# Designing a minibinder against a DUF5808 domain-containing protein

Target, a DUF5808 domain-containing protein from the Terrabacteria group: MNRQLQRNLVLVAAGAAVTAALAKELHKPSKARTWTGRIFGLPYDFRRPTPEKIAREFWDPDSDAFFTPHTFGVGYGVNLARVTRELRRSR

Starting binder, 92 residues: SKEELIEVIEEILEEAEEYYEEATEEGELSSQEKQAFEIIIRELELILKLVKKGFLSEKIAKGTLKEIRKVLKELMGEEEMKIIDAILEEVQ

In silico complex, binder last:
Amino acid sequence: MNRQLQRNLVLVAAGAAVTAALAKELHKPSKARTWTGRIFGLPYDFRRPTPEKIAREFWDPDSDAFFTPHTFGVGYGVNLARVTRELRRSR
Amino acid sequence: SKEELIEVIEEILEEAEEYYEEATEEGELSSQEKQAFEIIIRELELILKLVKKGFLSEKIAKGTLKEIRKVLKELMGEEEMKIIDAILEEVQ
């Protein structure tokens, strides 16, 4: 399979998930919109990101989780603090 | 057909872009509503590109358009949605 085709199909699927989450929030009365929640079992957050939140997505030393909810969008990123801690244990 | 689907996507993209530009000039959109429009427009452009190349099935593209319609219904006015829905009927 062409790498460009695979990337584009992944982007379509990600875009569809984001679109569904947007539809869910926008369907609520504007007073009830939190811009955070879950869709298809995945977390979403469309609130304005801060540098501190972005850093915590990739490096949360206080968490045992390998995966952190994305600071912006749908799904999970990787907690590198947890990965690094696991690699040190394996030595 | 594929040709009809391409025309529908192009027409919806044009309507969404036109509405977004006009509403932005009038200051009618919140930050998050602008963000939603930009995401929807980008998604429309992506599915259009892939359908034209034959890399995306018509079934998946139509399903994505249904989700896009749900967002547009909340962002656009009633008259503009009549136009969107008339366009979408062409691929039923």

The site was a largely nonpolar helical stretch of the target, running from about Leu5 to His27, together with loop residues including Trp35 and Phe72. The binder faced it mainly with its second and third helices. All structures and outcomes here were computed, and none was measured. Each mutant was built on, and compared with, the best design so far, called the template.

## 1. Q35K and L75M

Predicted binding deteriorated after Q35K and L75M. Binder Gln35 had rested against target Phe72, and binder Leu75 against target Leu26, but the mutant could not be placed reliably. Either a charge beside an aromatic ring or a more flexible partner for Leu26 could have been responsible.

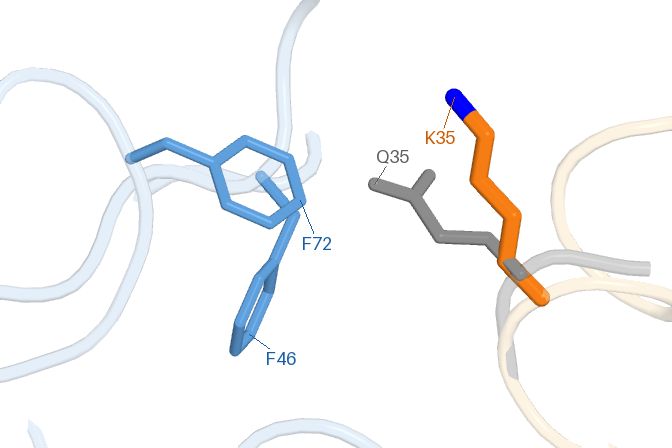
Q35K near target Phe46 and Phe72, with the old side chain gray, the new one orange and target residues blue. The close-ups each come from a single predicted structure, whose polar contacts are dashed; only those that persist from model to model count as bonds in the text.

## 2. E67A

The E67A variant was impaired in modelled binding. Glu67, in the binder's third helix, had only grazed target Thr19 and Ala20, yet with alanine the binding arrangement became uncertain. Such light contacts do not readily explain the loss.

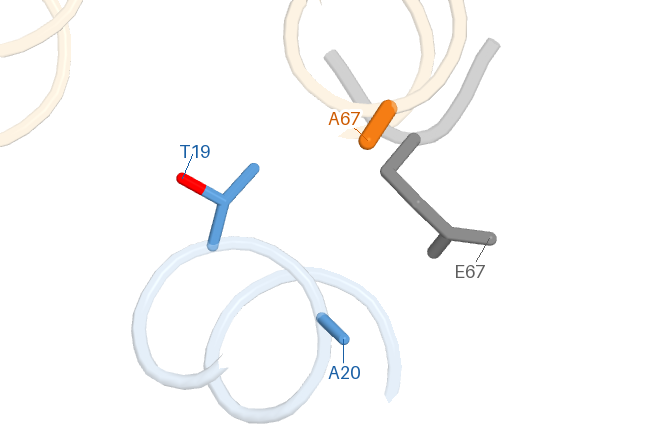
E67A with target Thr19 and Ala20.

## 3. V71T

Computed affinity after V71T stood below that of the template. Binder Val71 had nestled among target Thr19, Leu22 and Ala23, and the mutant had no dependable placement. Threonine keeps valine's shape but swaps a methyl for a hydroxyl, so this patch probably preferred a nonpolar partner.

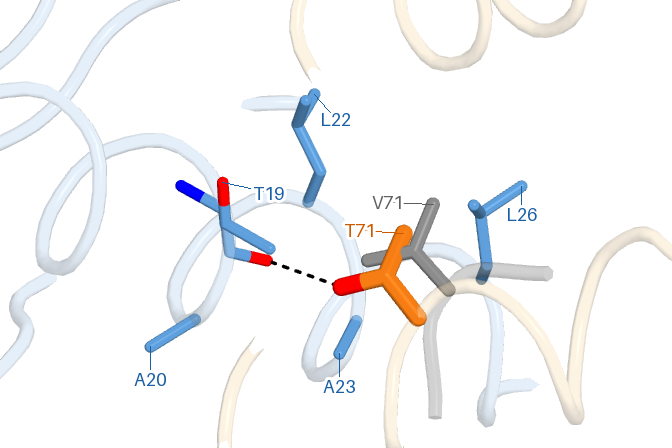
V71T with target Thr19, Ala20, Leu22, Ala23 and Leu26.

## 4. S31E

S31E left predicted binding about as strong as before. Ser31, in the binder's second helix, had made no lasting contact, and glutamate merely brushed target Arg48. The opposite charges formed no steady salt bridge, and the template was kept.

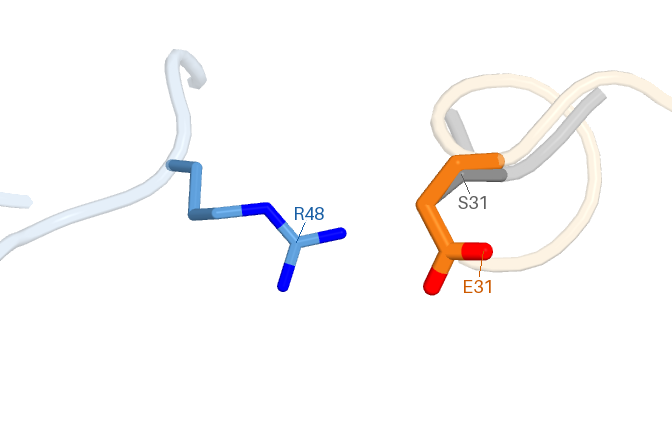
S31E beside target Arg48.

## 5. L46F

Predicted binding improved after L46F, and this mutant became the template. Binder Leu46 had touched target Leu11 and Val12, whereas the phenylalanine lay against Leu11. Elsewhere, binder Glu33 gained a salt bridge to target Arg33, and binder Gln35 a hydrogen bond to the backbone of target Phe46.

Binder Ile39, Ile47 and Phe55 lost their packing with target Val18, Val12 and Leu5, respectively. The larger ring may have settled the binder into a slightly different, more favorable position.

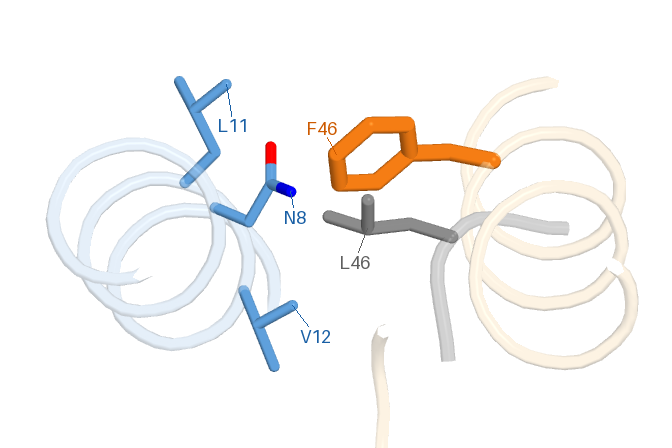
L46F with target Asn8, Leu11 and Val12.

## 6. L56F

The L56F variant was severely impaired in modelled binding. Leu56, in a binder loop, had leaned on target Val12, and with phenylalanine no convincing complex emerged. A rigid ring was probably too bulky for the space that leucine had filled.

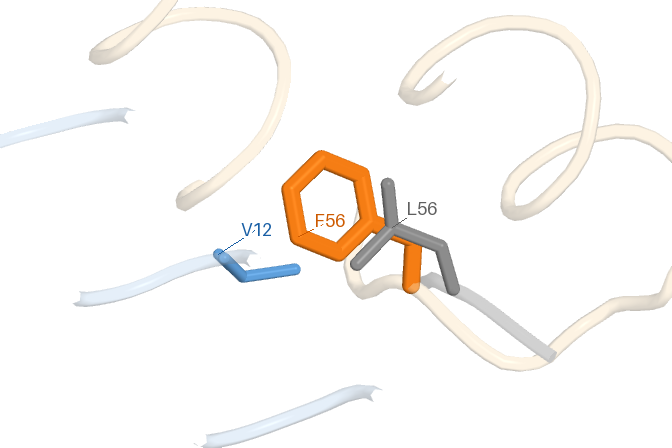
L56F beside target Val12.

## 7. A36G

Computed affinity after A36G fell far below that of the template. Binder Ala36 had met target Leu22, and the mutant's position on the target was unresolved. Glycine removes the contacting methyl group and tends to destabilize helices, and either effect could have mattered.

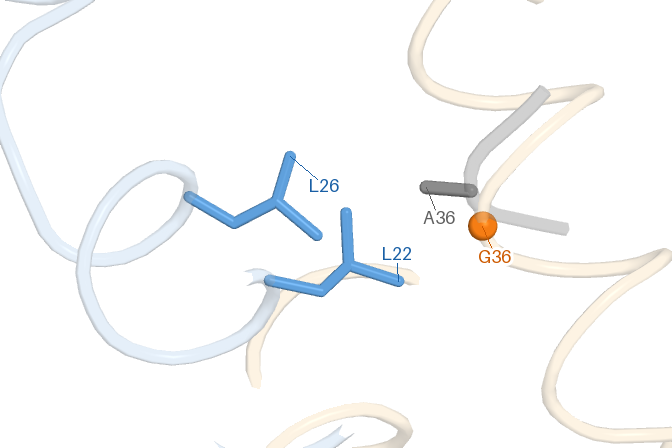
A36G with target Leu22 and Leu26.

## 8. L56R and E74Q

L56R with E74Q rendered the binder much weaker in prediction, with no trustworthy docking. Binder Leu56 had covered target Val12, while binder Glu74 had lain against target Leu26 and His27 and hydrogen-bonded to the histidine. The mutations put a charge beside a nonpolar residue and removed one beside His27, but their effects could not be separated.

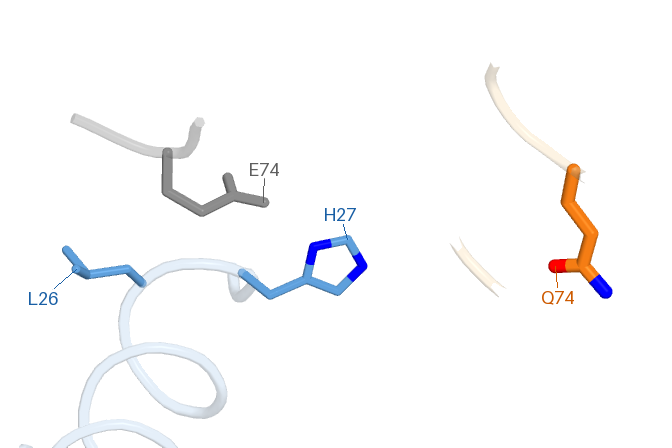
E74Q with target Leu26 and His27, the mutant overlaid on the template's pose.

## 9. I39M and L50W

Predicted binding deteriorated sharply after I39M and L50W. Binder Ile39 had contacted target Leu22, and binder Leu50 target Asn8, but the mutant found no well-defined placement. Tryptophan may have crowded the target helix, although the loss of isoleucine's branched shape could also have contributed.

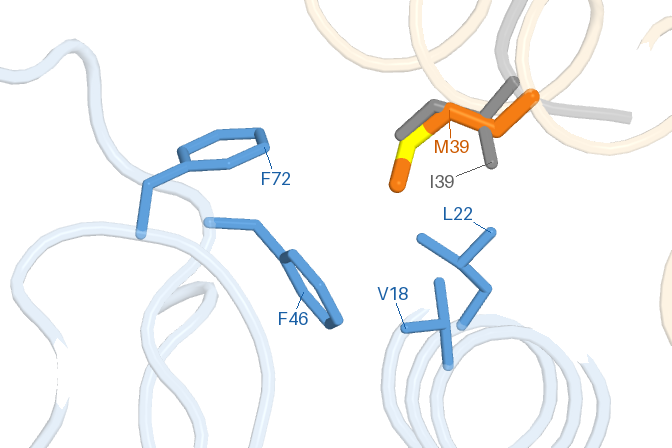
I39M with target Val18, Leu22, Phe46 and Phe72.

## 10. F55Q

The F55Q variant showed improved modelled binding and became the template, retaining L46F. In the binder's loop, Phe55 had only skimmed target Gln4, Leu5 and Asn8, whereas glutamine hydrogen-bonded to Asn8. An amide probably suited this polar end of the site better than an underused aromatic ring.

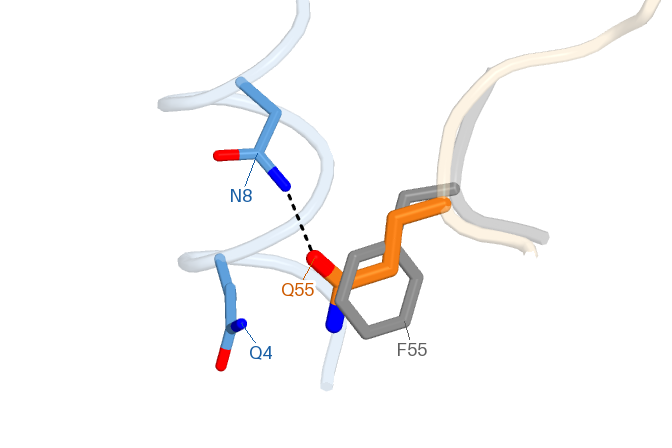
F55Q with target Gln4 and Asn8.

## 11. E43R

Computed affinity after E43R stood far below that of the template. Binder Glu43 had lain against target Gly15, where the lack of a side chain lets a partner approach the backbone closely. Arginine gave no credible complex, perhaps because of its greater length, its reversed charge or both.

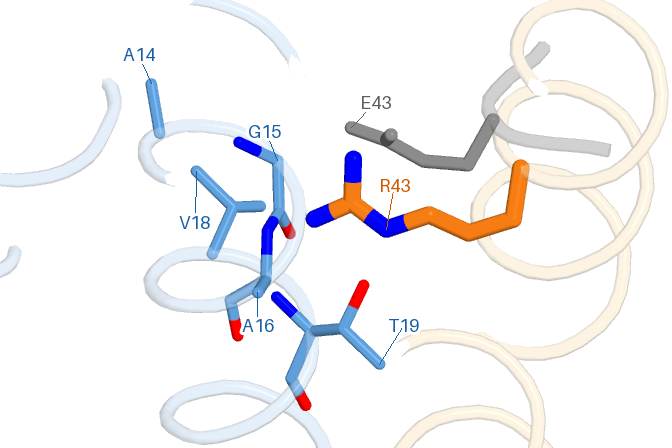
E43R with target Ala14, Gly15, Ala16, Val18 and Thr19, the mutant overlaid on the template's pose.

## 12. Q32R

Q32R rendered the binder less potent in prediction. Arginine kept the contact that binder Gln32 had made with target Trp35, but binder Gln35 lost its hydrogen bond to the backbone of target Phe46. Repulsion from nearby target Arg47 and Arg48 was a possible cause, though the contacts did not establish it.

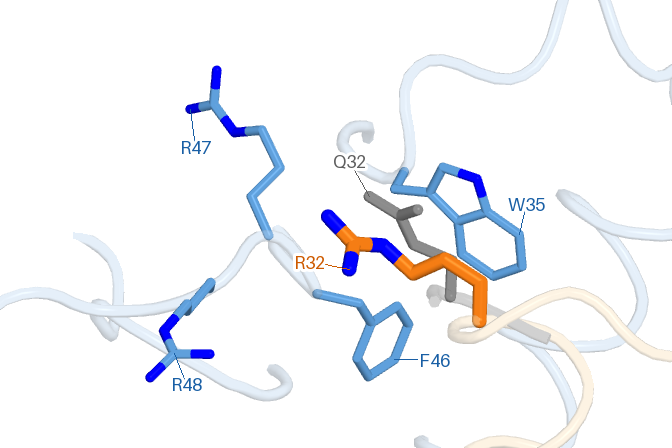
Q32R with target Trp35, Phe46, Arg47 and Arg48.

## 13. E45K

Predicted binding remained comparable after E45K, and the template stood. Neither glutamate nor lysine at binder position 45 engaged the target steadily. The hydrogen bond from binder Gln35 to target Phe46 disappeared here too, suggesting that its loss alone did not explain the Q32R result.

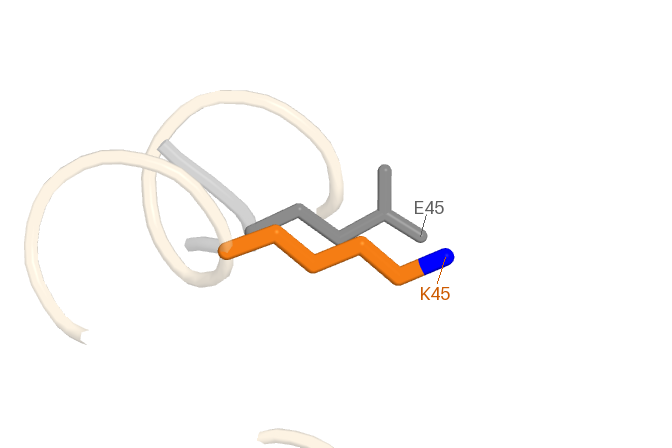
E45K, with no target residue close enough to be drawn.

## 14. L50F

The L50F variant was impaired in modelled binding. Phenylalanine kept binder Leu50's contact with target Asn8 and also reached Val12. Binder Ile39, Ile47 and Ile60 gained contacts with target Val18, Val12 and Leu9, respectively.

However, binder Phe46 left target Leu11, and binder Gln35 lost its backbone hydrogen bond. The new ring apparently shifted the interface, and the added packing did not compensate.

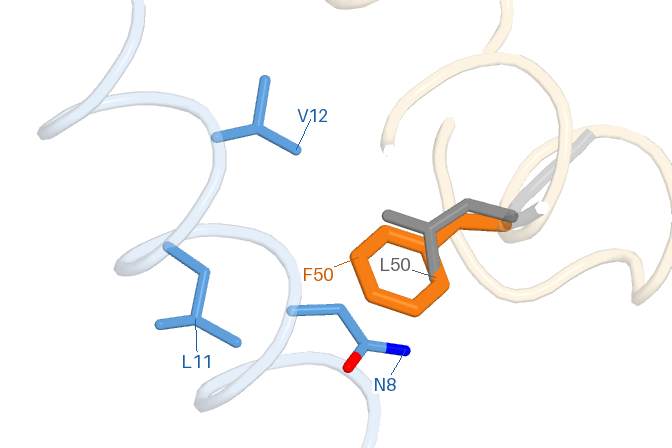
L50F with target Asn8, Leu11 and Val12.

## 15. E43Q and E74I

Computed affinity after E43Q and E74I stood below that of the template. Binder Gln43 stayed against target Gly15 and added hydrogen bonds to its backbone and to Thr19. Binder Ile74 still touched target Leu26 and His27 but could not hydrogen-bond to the histidine, and binder Ile40 lost contact with target Thr19. New hydrogen bonds thus did not guarantee a gain, though neither mutation could be blamed alone.

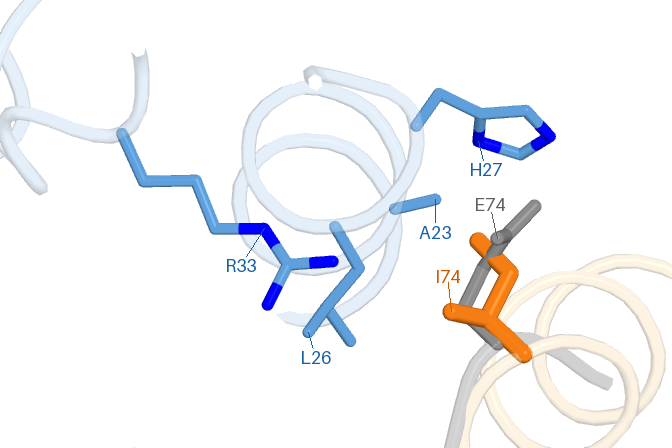
E74I with target Ala23, Leu26, His27 and Arg33.

## 16. Q32M

Q32M rendered the binder neither more nor less potent in prediction, so it was not carried forward. Methionine preserved binder Gln32's contact with target Trp35 and also reached target Phe46. Taken with Q32R, this suggested that the position tolerated neutral side chains better than a positive one.

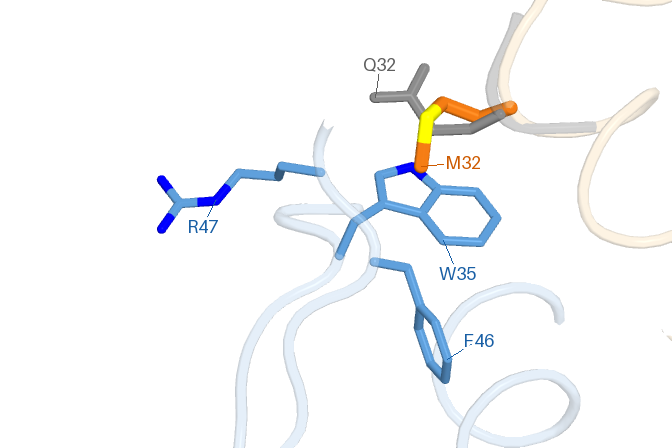
Q32M with target Trp35, Phe46 and Arg47.

## 17. Q35M and T64N

Predicted binding improved after Q35M and T64N, and both entered the template. Binder Gln35 had touched target Phe72 and hydrogen-bonded to the backbone of target Phe46. Methionine gave up that bond but fitted among target Leu22, Trp35, Phe46 and Phe72. Binder Thr64 had grazed target Val12, and asparagine lightly touched Val12 and Ala16. A flexible, nonpolar side chain in an aromatic cluster was the likelier source of the gain, but neither mutation was tested alone.

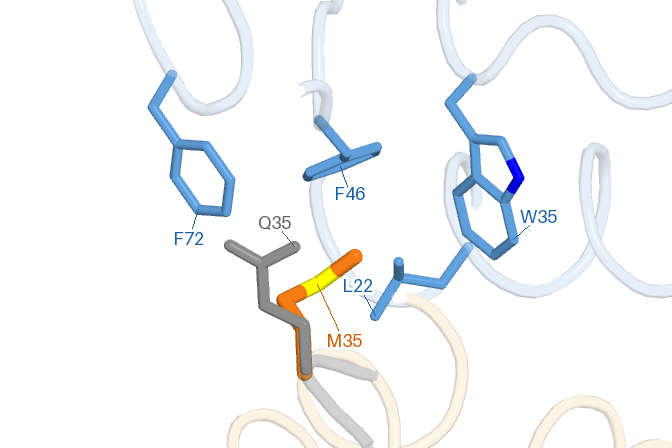
Q35M with target Leu22, Trp35, Phe46 and Phe72.

## What the predictions favored

The best design carried Q35M, L46F, F55Q and T64N. It was predicted to bind far better than the starting binder, with a confidently modelled interface.

Final binder: SKEELIEVIEEILEEAEEYYEEATEEGELSSQEKMAFEIIIRELEFILKLVKKGQLSEKIAKGNLKEIRKVLKELMGEEEMKIIDAILEEVQ

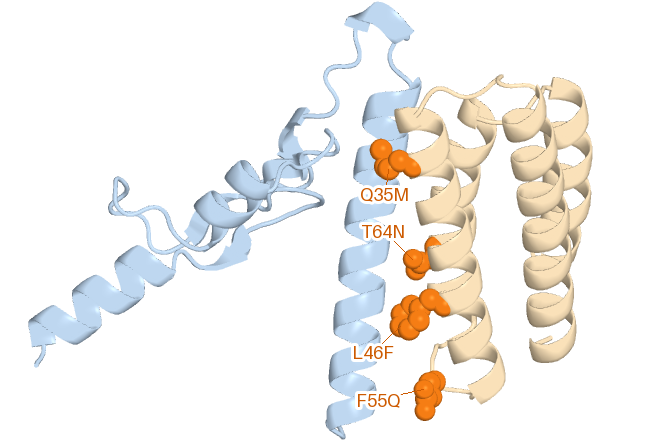
The final complex, with the target pale blue, the binder pale orange and side chains that differ from the start as orange spheres.

The predictions favored a closely fitted nonpolar core. Binder Ala36, Ile39, Ile40, Val71 and Leu75 covered the target helix from Thr19 to Leu26, while binder Met35 filled the neighboring aromatic cluster. Near target Leu11 and Val12, the binder did best with phenylalanine at 46 and leucine at 50 and 56.

Polar side chains completed the interface. Binder Gln55 paired with target Asn8, binder Glu33 with target Arg33, and binder Glu74 with target His27. The best design also kept Glu43 opposite target Gly15 and Glu67 against target Thr19 and Ala20. Binder position 32, beside target Trp35, accepted glutamine or methionine, and the substitutions at 31 and 45 made little difference.

The predictions argued against aromatic rings at binder positions 50 and 56, arginine at 32 or 43, glycine at 36, alanine at 67 and a hydroxyl at 71.